The target was bL21, a protein of the large ribosomal subunit of Ehrlichia canis. The starting nanobody was modelled against one of its strands and the neighbouring loops. All structures and binding effects described here were predicted by computation, and none was measured.

Target sequence: MFAVVETGGKQYKVKEQDVIRIEKLNASVGEEVTLSNVIALTDVNNNIVFTQSATVTASVLEQCRNDKIIIFKKKRRKNYRRKNGHRQYMTVLRVIKINNME

Starting nanobody: QVQLVESGGALVQPGGSLRLSCAASGFTGPIYLDRWYRQAPGKEREWVAGIEIDSGATSYEDSVKGRFTISRDDARNTVYLQMNSLKPEDTAVYYCAKLVPIERDVDLIYWGQGTQVTVSS

A model of the two together, with the target as the first chain:
Amino acid sequence: MFAVVETGGKQYKVKEQDVIRIEKLNASVGEEVTLSNVIALTDVNNNIVFTQSATVTASVLEQCRNDKIIIFKKKRRKNYRRKNGHRQYMTVLRVIKINNME
Amino acid sequence: QVQLVESGGALVQPGGSLRLSCAASGFTGPIYLDRWYRQAPGKEREWVAGIEIDSGATSYEDSVKGRFTISRDDARNTVYLQMNSLKPEDTAVYYCAKLVPIERDVDLIYWGQGTQVTVSS
């Protein structure tokens, strides 16, 4: 079973045990979160599974930010400033369970 | 550190009553929803009842509706589950949970350790 979850303005197609990187959440490593904006559920044959509501439970694996290697490429100094203003913090989640009957 | 502790689980006869309590400590942010869940042997954990903190609105799973009542004592930061007319099918470990909103459509969920309820003649 797969779920399409929307969070942080982006969509993620996930199954149990998947690891996804999403917009930062205010949560600590080891805490559990429930994502409630499930747009679609599909079975393994891509058939839509209708449900009244669905949620995705996930655990926080890591709080991280965008790769900073670009900042440390000073020897390449080819005007890399144009991208430094968009540094994003990310939360890494492991999907624990897709609940299709909230 | 956030901590939820359930109590009140016991062995009771069919038709009996129990009151479960869930005491919370260490919470520093708003709580959105209090819930009770249960897990019978060999089954997945299932939702039983919920109460919204702001509105006081309650909801129940169909099989317990009319028999179970969820309530809250805000002064003691404690949630209760009054269980009446207990049946053998209600035998399970009961867990309280609190949902704390952190983003739109995203909640943190905190679990208690569970309390055993056994309904047997």
């Amino acid at each position: 079973m797969f779920a399409v979850v929307e969070t942080g303005g982006k969509q993620y197609k996930v199954k149990e045990q998947d690891v996804i990187r999403i917009e930062k959440l205010n949560a600590s490593v080891g805490e559990e979160v429930t994502l409630s904006n499930v747009i679609a559920l599909t079975d393994v044959n891509n058939n839509i599974v209708f449900t009244q509501s669905a949620t995705v439970t996930a655990s926080v694996l890591e709080q991280c930010r965008n790769d900073k290697i670009i900042i440390f490429k000073k020897k390449r100094r080819k005007n890399y400033r144009r991208k430094n203003g968009h540094r994003q913090y990310m939360t890494v989640l492991r999907v624990i369970k897709i609940n299709n009957m909230e | 550190q956030v901590q939820l502790v359930e109590s009140g689980g016991a062995l009771v006869q069919p038709g009996g009553s129990l009151r479960l309590s869930c005491a919370a400590s260490g919470f520093t942010g708003p709580i959105y929803l209090d819930r009770w869940y249960r897990q019978a042997p060999g089954k997945e954990r299932e939702w039983v009842a919920g109460i919204e903190i702001d509105s006081g609105a309650t909801s129940y799973e169909d099989s317990v509706k009319g028999r179970f009542t969820i309530s809250r004592d805000d002064a003691r930061n404690t949630v209760y589950l009054q269980m009446n007319s207990l049946k053998p099918e209600d035998t399970a470990v009961y867990y309280c949970a609190k949902l704390v909103p952190i983003e739109r459509d995203v909640d943190l969920i905190y679990w208690g350790q569970g309390t055993q309820v056994t309904v047997s003649s």

Numbering runs sequentially along each chain. In the binder's CDR3 loop, D105, D107 and I109 formed backbone hydrogen bonds with target S36, T34 and E32, respectively, as paired strands do. The intervening V106 and L108 lay against a largely hydrophobic patch around target V33.

## Mutant 1: L108Y, I109K

Binder L108 rested on target A27, E31 and V33, and I109 on target E32. Predicted affinity fell, and the model found no reliable placement. A larger ring and a new charge may have suited this aliphatic stretch poorly.

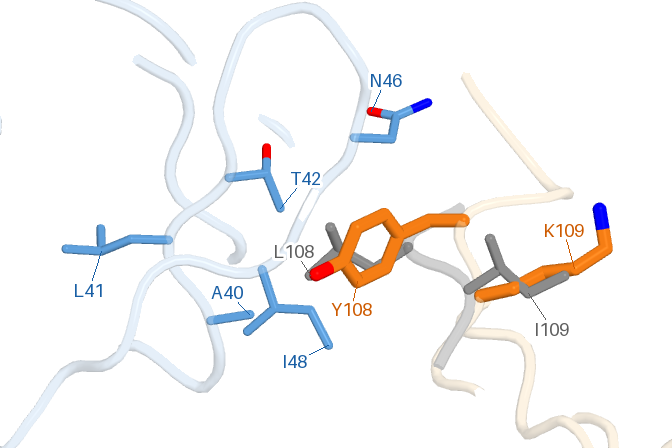
L108Y and I109K near target A40, L41 and T42, with the old binder overlaid on the new pose (old side chains gray, new orange, target blue). In every panel, a dashed line is a polar contact in that particular model; the text follows the consensus of the predictions, so the two can differ.

## Mutant 2: L99Y, D105G

In CDR3, L99 had no stable contact, while D105 bonded to target S36 and leaned on N37. The modelled interface improved, making this the running best. Y99 grazed target T34, and G105 kept the S36 bonds without touching N37. Binder L108 left target V33, and Y110 lost its hydrogen bond to target E31. Glycine's flexibility may have eased the pairing, although neither mutation was tested alone.

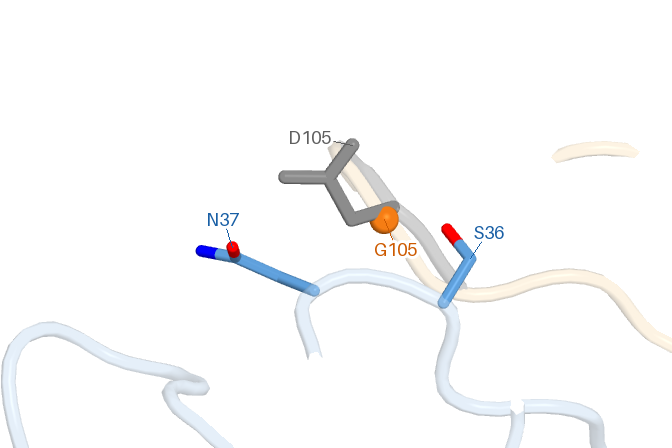
D105G beside target S36 and N37.

## Mutant 3: G105L, I109N

Binder G105 paired with target S36, while I109 paired with target E32 and now lay against V33 and T34. Predicted affinity decreased sharply, and no clear binding mode remained. Lost flexibility at one end of the paired segment and lost hydrophobic packing at the other could both have contributed.

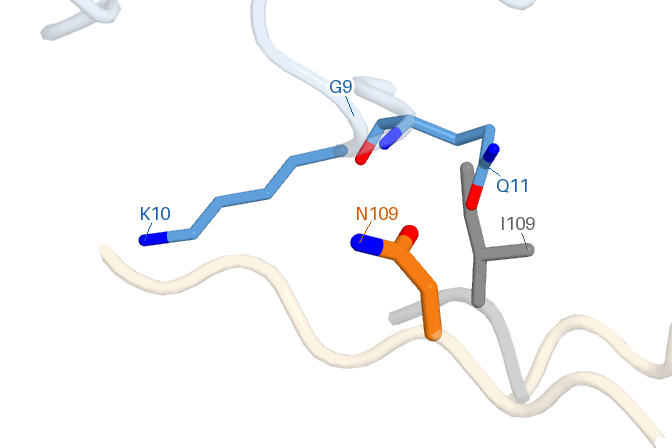
I109N near target G9, K10 and Q11, with the old binder overlaid on the new pose.

## Mutant 4: I102L, G105S, I109N

CDR3 residue I102 brushed target L25, N26, A27 and V33, while G105 and I109 paired with target S36 and E32. This mutant was far less likely to bind, by the model, and its position was uncertain. Sharing I109N with the previous mutant cast suspicion on the polar asparagine, but both had also lost G105.

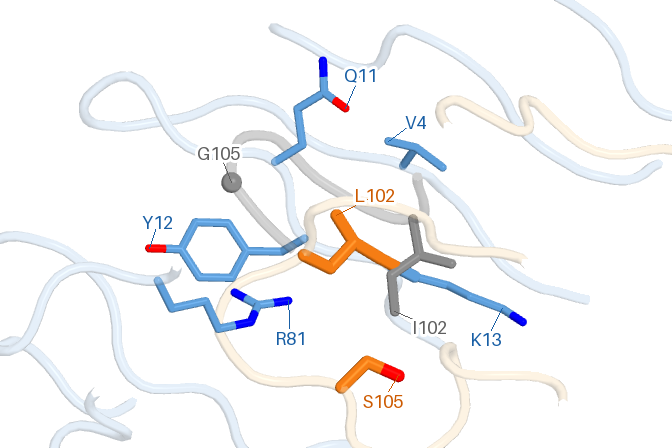
I102L and G105S near target Q11, Y12 and K13, with the old binder overlaid on the new pose.

## Mutant 5: E103I, V106Y, I109Q

Within CDR3, E103 touched target L25, V106 target L25 and L35, and I109 target E32, V33 and T34. The modelled interface deteriorated greatly, leaving no dependable contacts. Tyrosine may have been too large for valine's place, and glutamine too polar for isoleucine's.

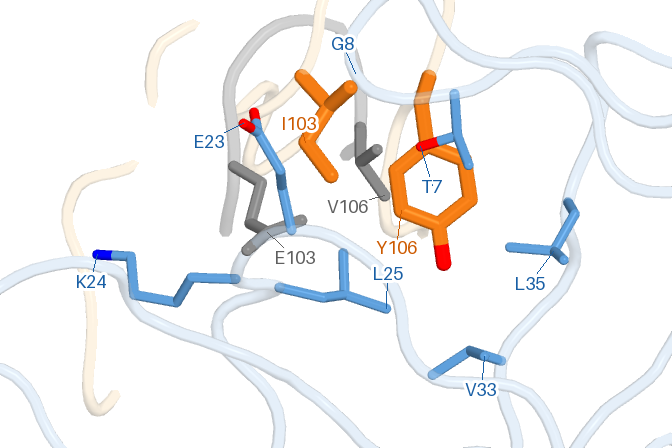
V106Y and E103I near target L25, V33 and L35, with the old binder overlaid on the new pose.

## Mutant 6: D107Q, L108Y, I109L

Binder D107 and I109 paired with target T34 and E32, and L108 rested on target E31. Predicted affinity fell steeply, and the binder could not be placed with confidence. Reshaping three consecutive side chains possibly disturbed the backbone pairing.

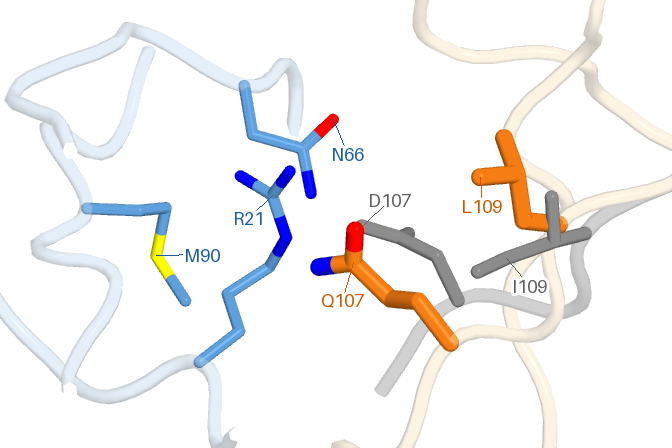
D107Q and I109L near target R21, N66 and M90, with the old binder overlaid on the new pose.

## Mutant 7: Y32R, E103A, R104P

Y32 in CDR1 and R104 in CDR3 had no lasting contacts, whereas E103 lay against target L25. Predicted affinity rose substantially, and this became the running best. Binder R32 and P104 gained no stable partner, A103 only grazed L25, and framework E44 lost its salt bridge to target K97. These contacts did not explain the gain, though proline may have stiffened CDR3 in a favorable shape.

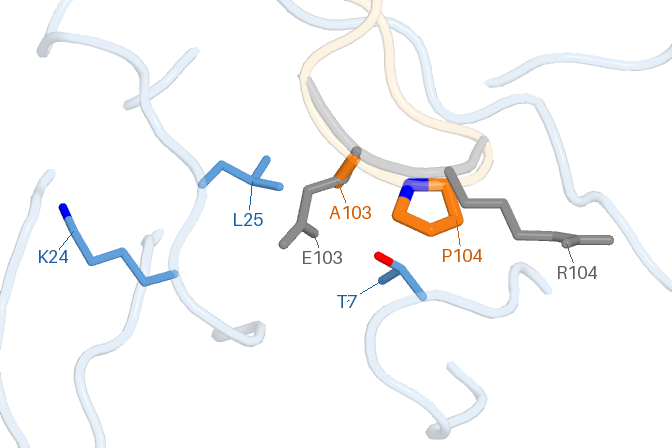
E103A and R104P near target T7, K24 and L25.

## Mutant 8: G29R, I53V

Neither G29 in CDR1 nor I53 in CDR2 consistently touched the target. By the model, the mutant was much less likely to bind. No convincing placement emerged, and the earlier contacts offered no explanation.

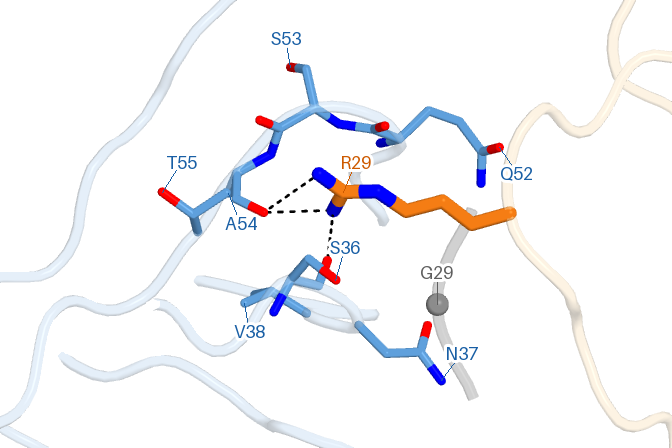
G29R near target S36, N37 and S53, with the old binder overlaid on the new pose.

## Mutant 9: E52R, D107E

E52 in CDR2 lacked a stable contact, while binder D107 paired with target T34. Predicted affinity was essentially unchanged, and the running best stood. E107 kept the pairing, presumably because it relied on backbone atoms, and R52 remained unengaged. Binder E44 regained its salt bridge, while I109 shifted its packing from target E32 and V33 to T34.

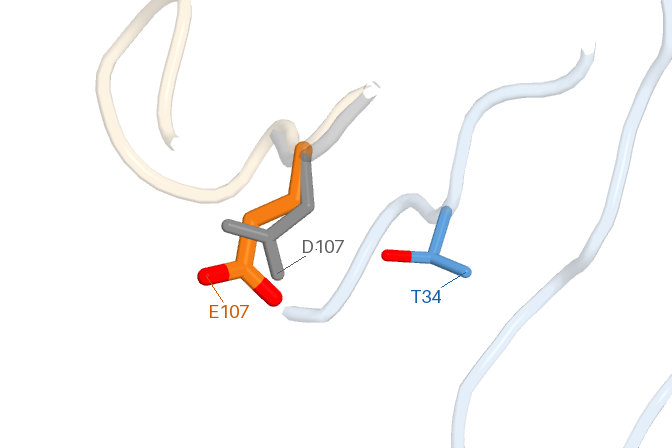
D107E beside target T34.

## Mutant 10: G29R, D54R

Binder G29 and D54, the latter in CDR2, had no regular target partners. The modelled interface was about as good as before, and neither mutation was kept. R29 brushed target N26, while R54 stayed unengaged. Binder R35 gained a hydrogen bond to the backbone of target E102, and V106 reached target V33. G29R alone therefore seemed insufficient to explain mutant 8.

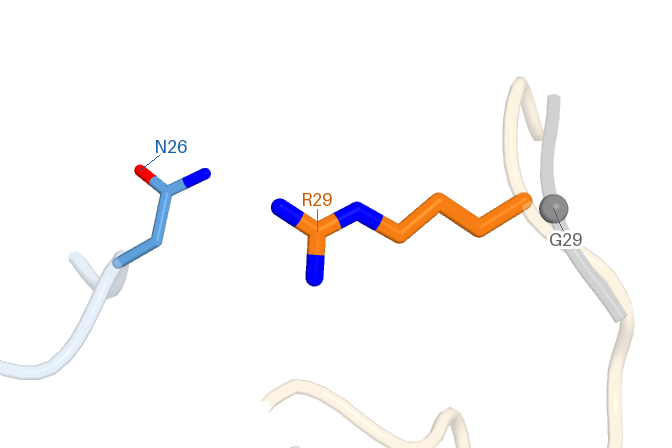
G29R beside target N26.

## Mutant 11: R35N, S59K

R35 in CDR1 formed a salt bridge with target E102, while S59 in CDR2 had no stable contact. Predicted affinity held roughly level, leaving the running best in place. N35 lost the bridge, and K59 grazed target S53. A new salt bridge from binder R45 to target E32 may have compensated, along with I109 reaching target T34.

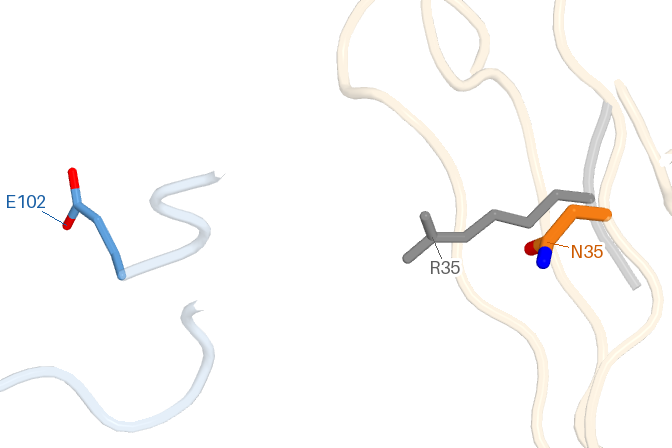
R35N near target E102.

## Mutant 12: G105T, V106T, D107S

Binder G105 and D107 paired with target S36 and T34, and V106 sat against target L25 and L35. Predicted affinity decreased. Yet the pairing survived and packing spread, with T105 reaching target N37, T106 target V33, and L108 target A27 and V33. Losing glycine's flexibility, or placing a hydroxyl in the hydrophobic patch, may have outweighed those additions.

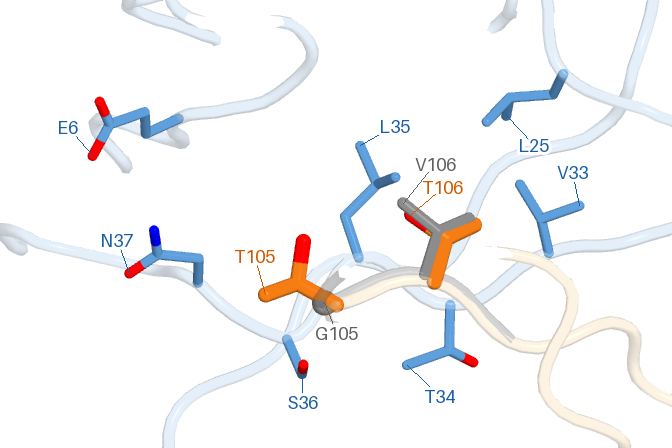
V106T and G105T near target L25, V33, L35, S36 and N37.

## Mutant 13: D107Y, Y110N

In CDR3, D107 bonded to the backbone of target T34, and Y110 lightly touched target E31. The modelled interface deteriorated severely. Y107 kept the pairing and leaned on target S36, but N110 had no stable partner. Binder I109 left target V33, and framework W111 lost its hydrogen bond to target E32, suggesting that the end of CDR3 had loosened.

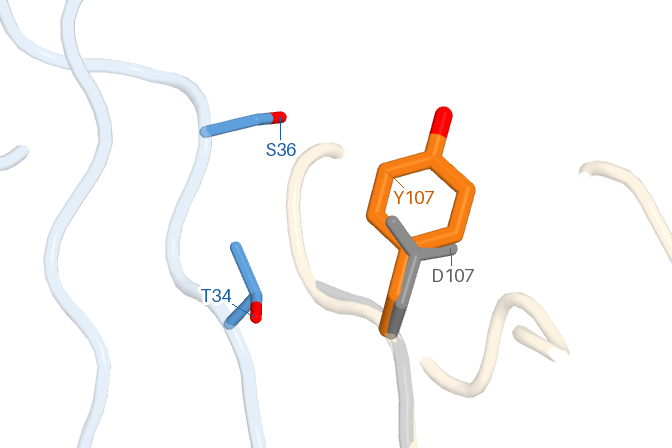
D107Y beside target T34 and S36.

## Mutant 14: L33N, I109R

L33 in CDR1 had no lasting contact, while binder I109 lay against target E32 and V33. The mutant was less likely to bind, by the model. R109 kept its backbone bond and formed a salt bridge with E32 but left V33, and binder W111 lost its hydrogen bond. N33 stayed unengaged, while binder Y37 and Y110 gained bonds to target E102 and E31. The added polar contacts apparently could not offset losing two hydrophobic side chains.

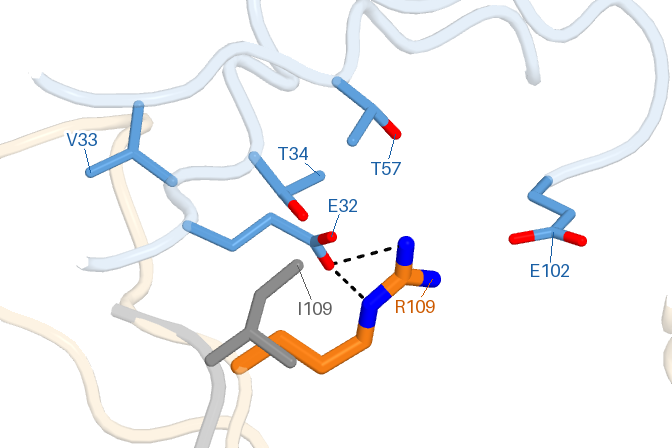
I109R near target E32, V33 and T34.

## Mutant 15: Y99Q, I109L

Binder Y99 rested on target T34, and I109 on target E32 and V33. Predicted affinity fell. Q99 only brushed T34, and L109 held E32 but lost V33. Reduced packing along the strand plausibly outweighed the contacts gained by binder Y37, E44 and V106.

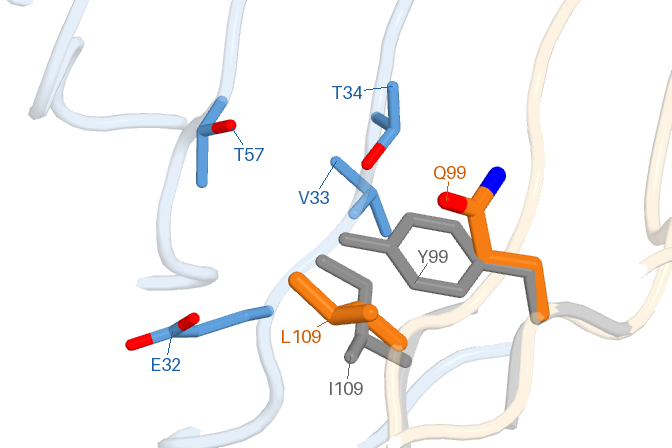
I109L and Y99Q near target E32, V33, T34 and T57.

## Mutant 16: E52R, I53V

Neither of these CDR2 residues had a stable target contact. Predicted affinity increased slightly, and the mutant became the running best. R52 and V53 were equally unengaged, so contacts did not account for the small gain.

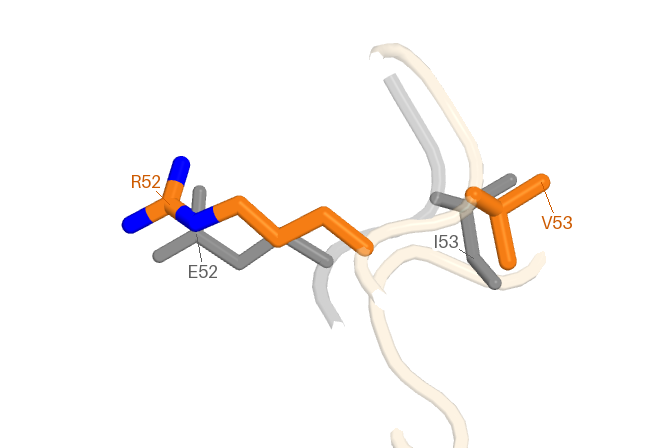
E52R and I53V, with no target residue close enough to be drawn.

## The final design

Mutant 16 was the best overall, carrying Y32R, E52R, I53V, L99Y, E103A, R104P and D105G. It was far more likely to bind than the starting nanobody, by the model, although its interface was predicted with only moderate confidence.

Final sequence: QVQLVESGGALVQPGGSLRLSCAASGFTGPIRLDRWYRQAPGKEREWVAGIRVDSGATSYEDSVKGRFTISRDDARNTVYLQMNSLKPEDTAVYYCAKYVPIAPGVDLIYWGQGTQVTVSS

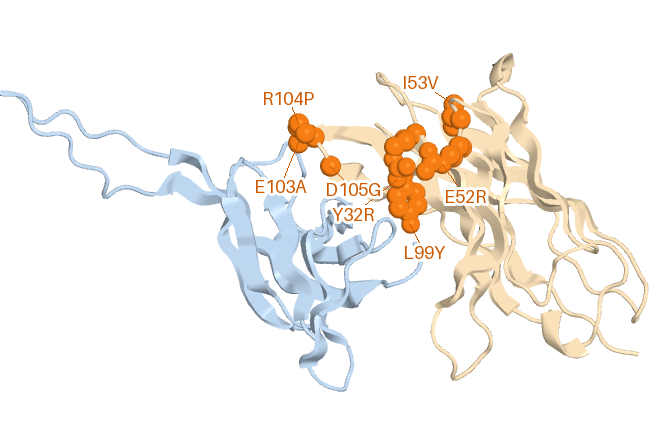
The final complex, with the target pale blue, the binder pale orange and side chains that differ from the start as orange spheres.

## What the predictions favored

The predictions favored a CDR3 whose positions 105, 107 and 109 paired backbone to backbone with target S36, T34 and E32. The preferred designs had glycine at 105, an acidic residue at 107 and isoleucine at 109. Between these, a compact hydrophobic V106 covered target L25, V33 and L35, and an aliphatic L108 rested on target E31. Binder W111 added a hydrogen bond to target E32, and R35 an apparently replaceable salt bridge to target E102. The largest gain came with binder R32, A103 and P104 together, probably indirectly.

The predictions argued against replacing I109, placing tyrosine at 106 through 108, or introducing a polar residue at 106, although each of these mutations was tested only alongside others. Extra contacts, including salt bridges, did not reliably raise predicted affinity.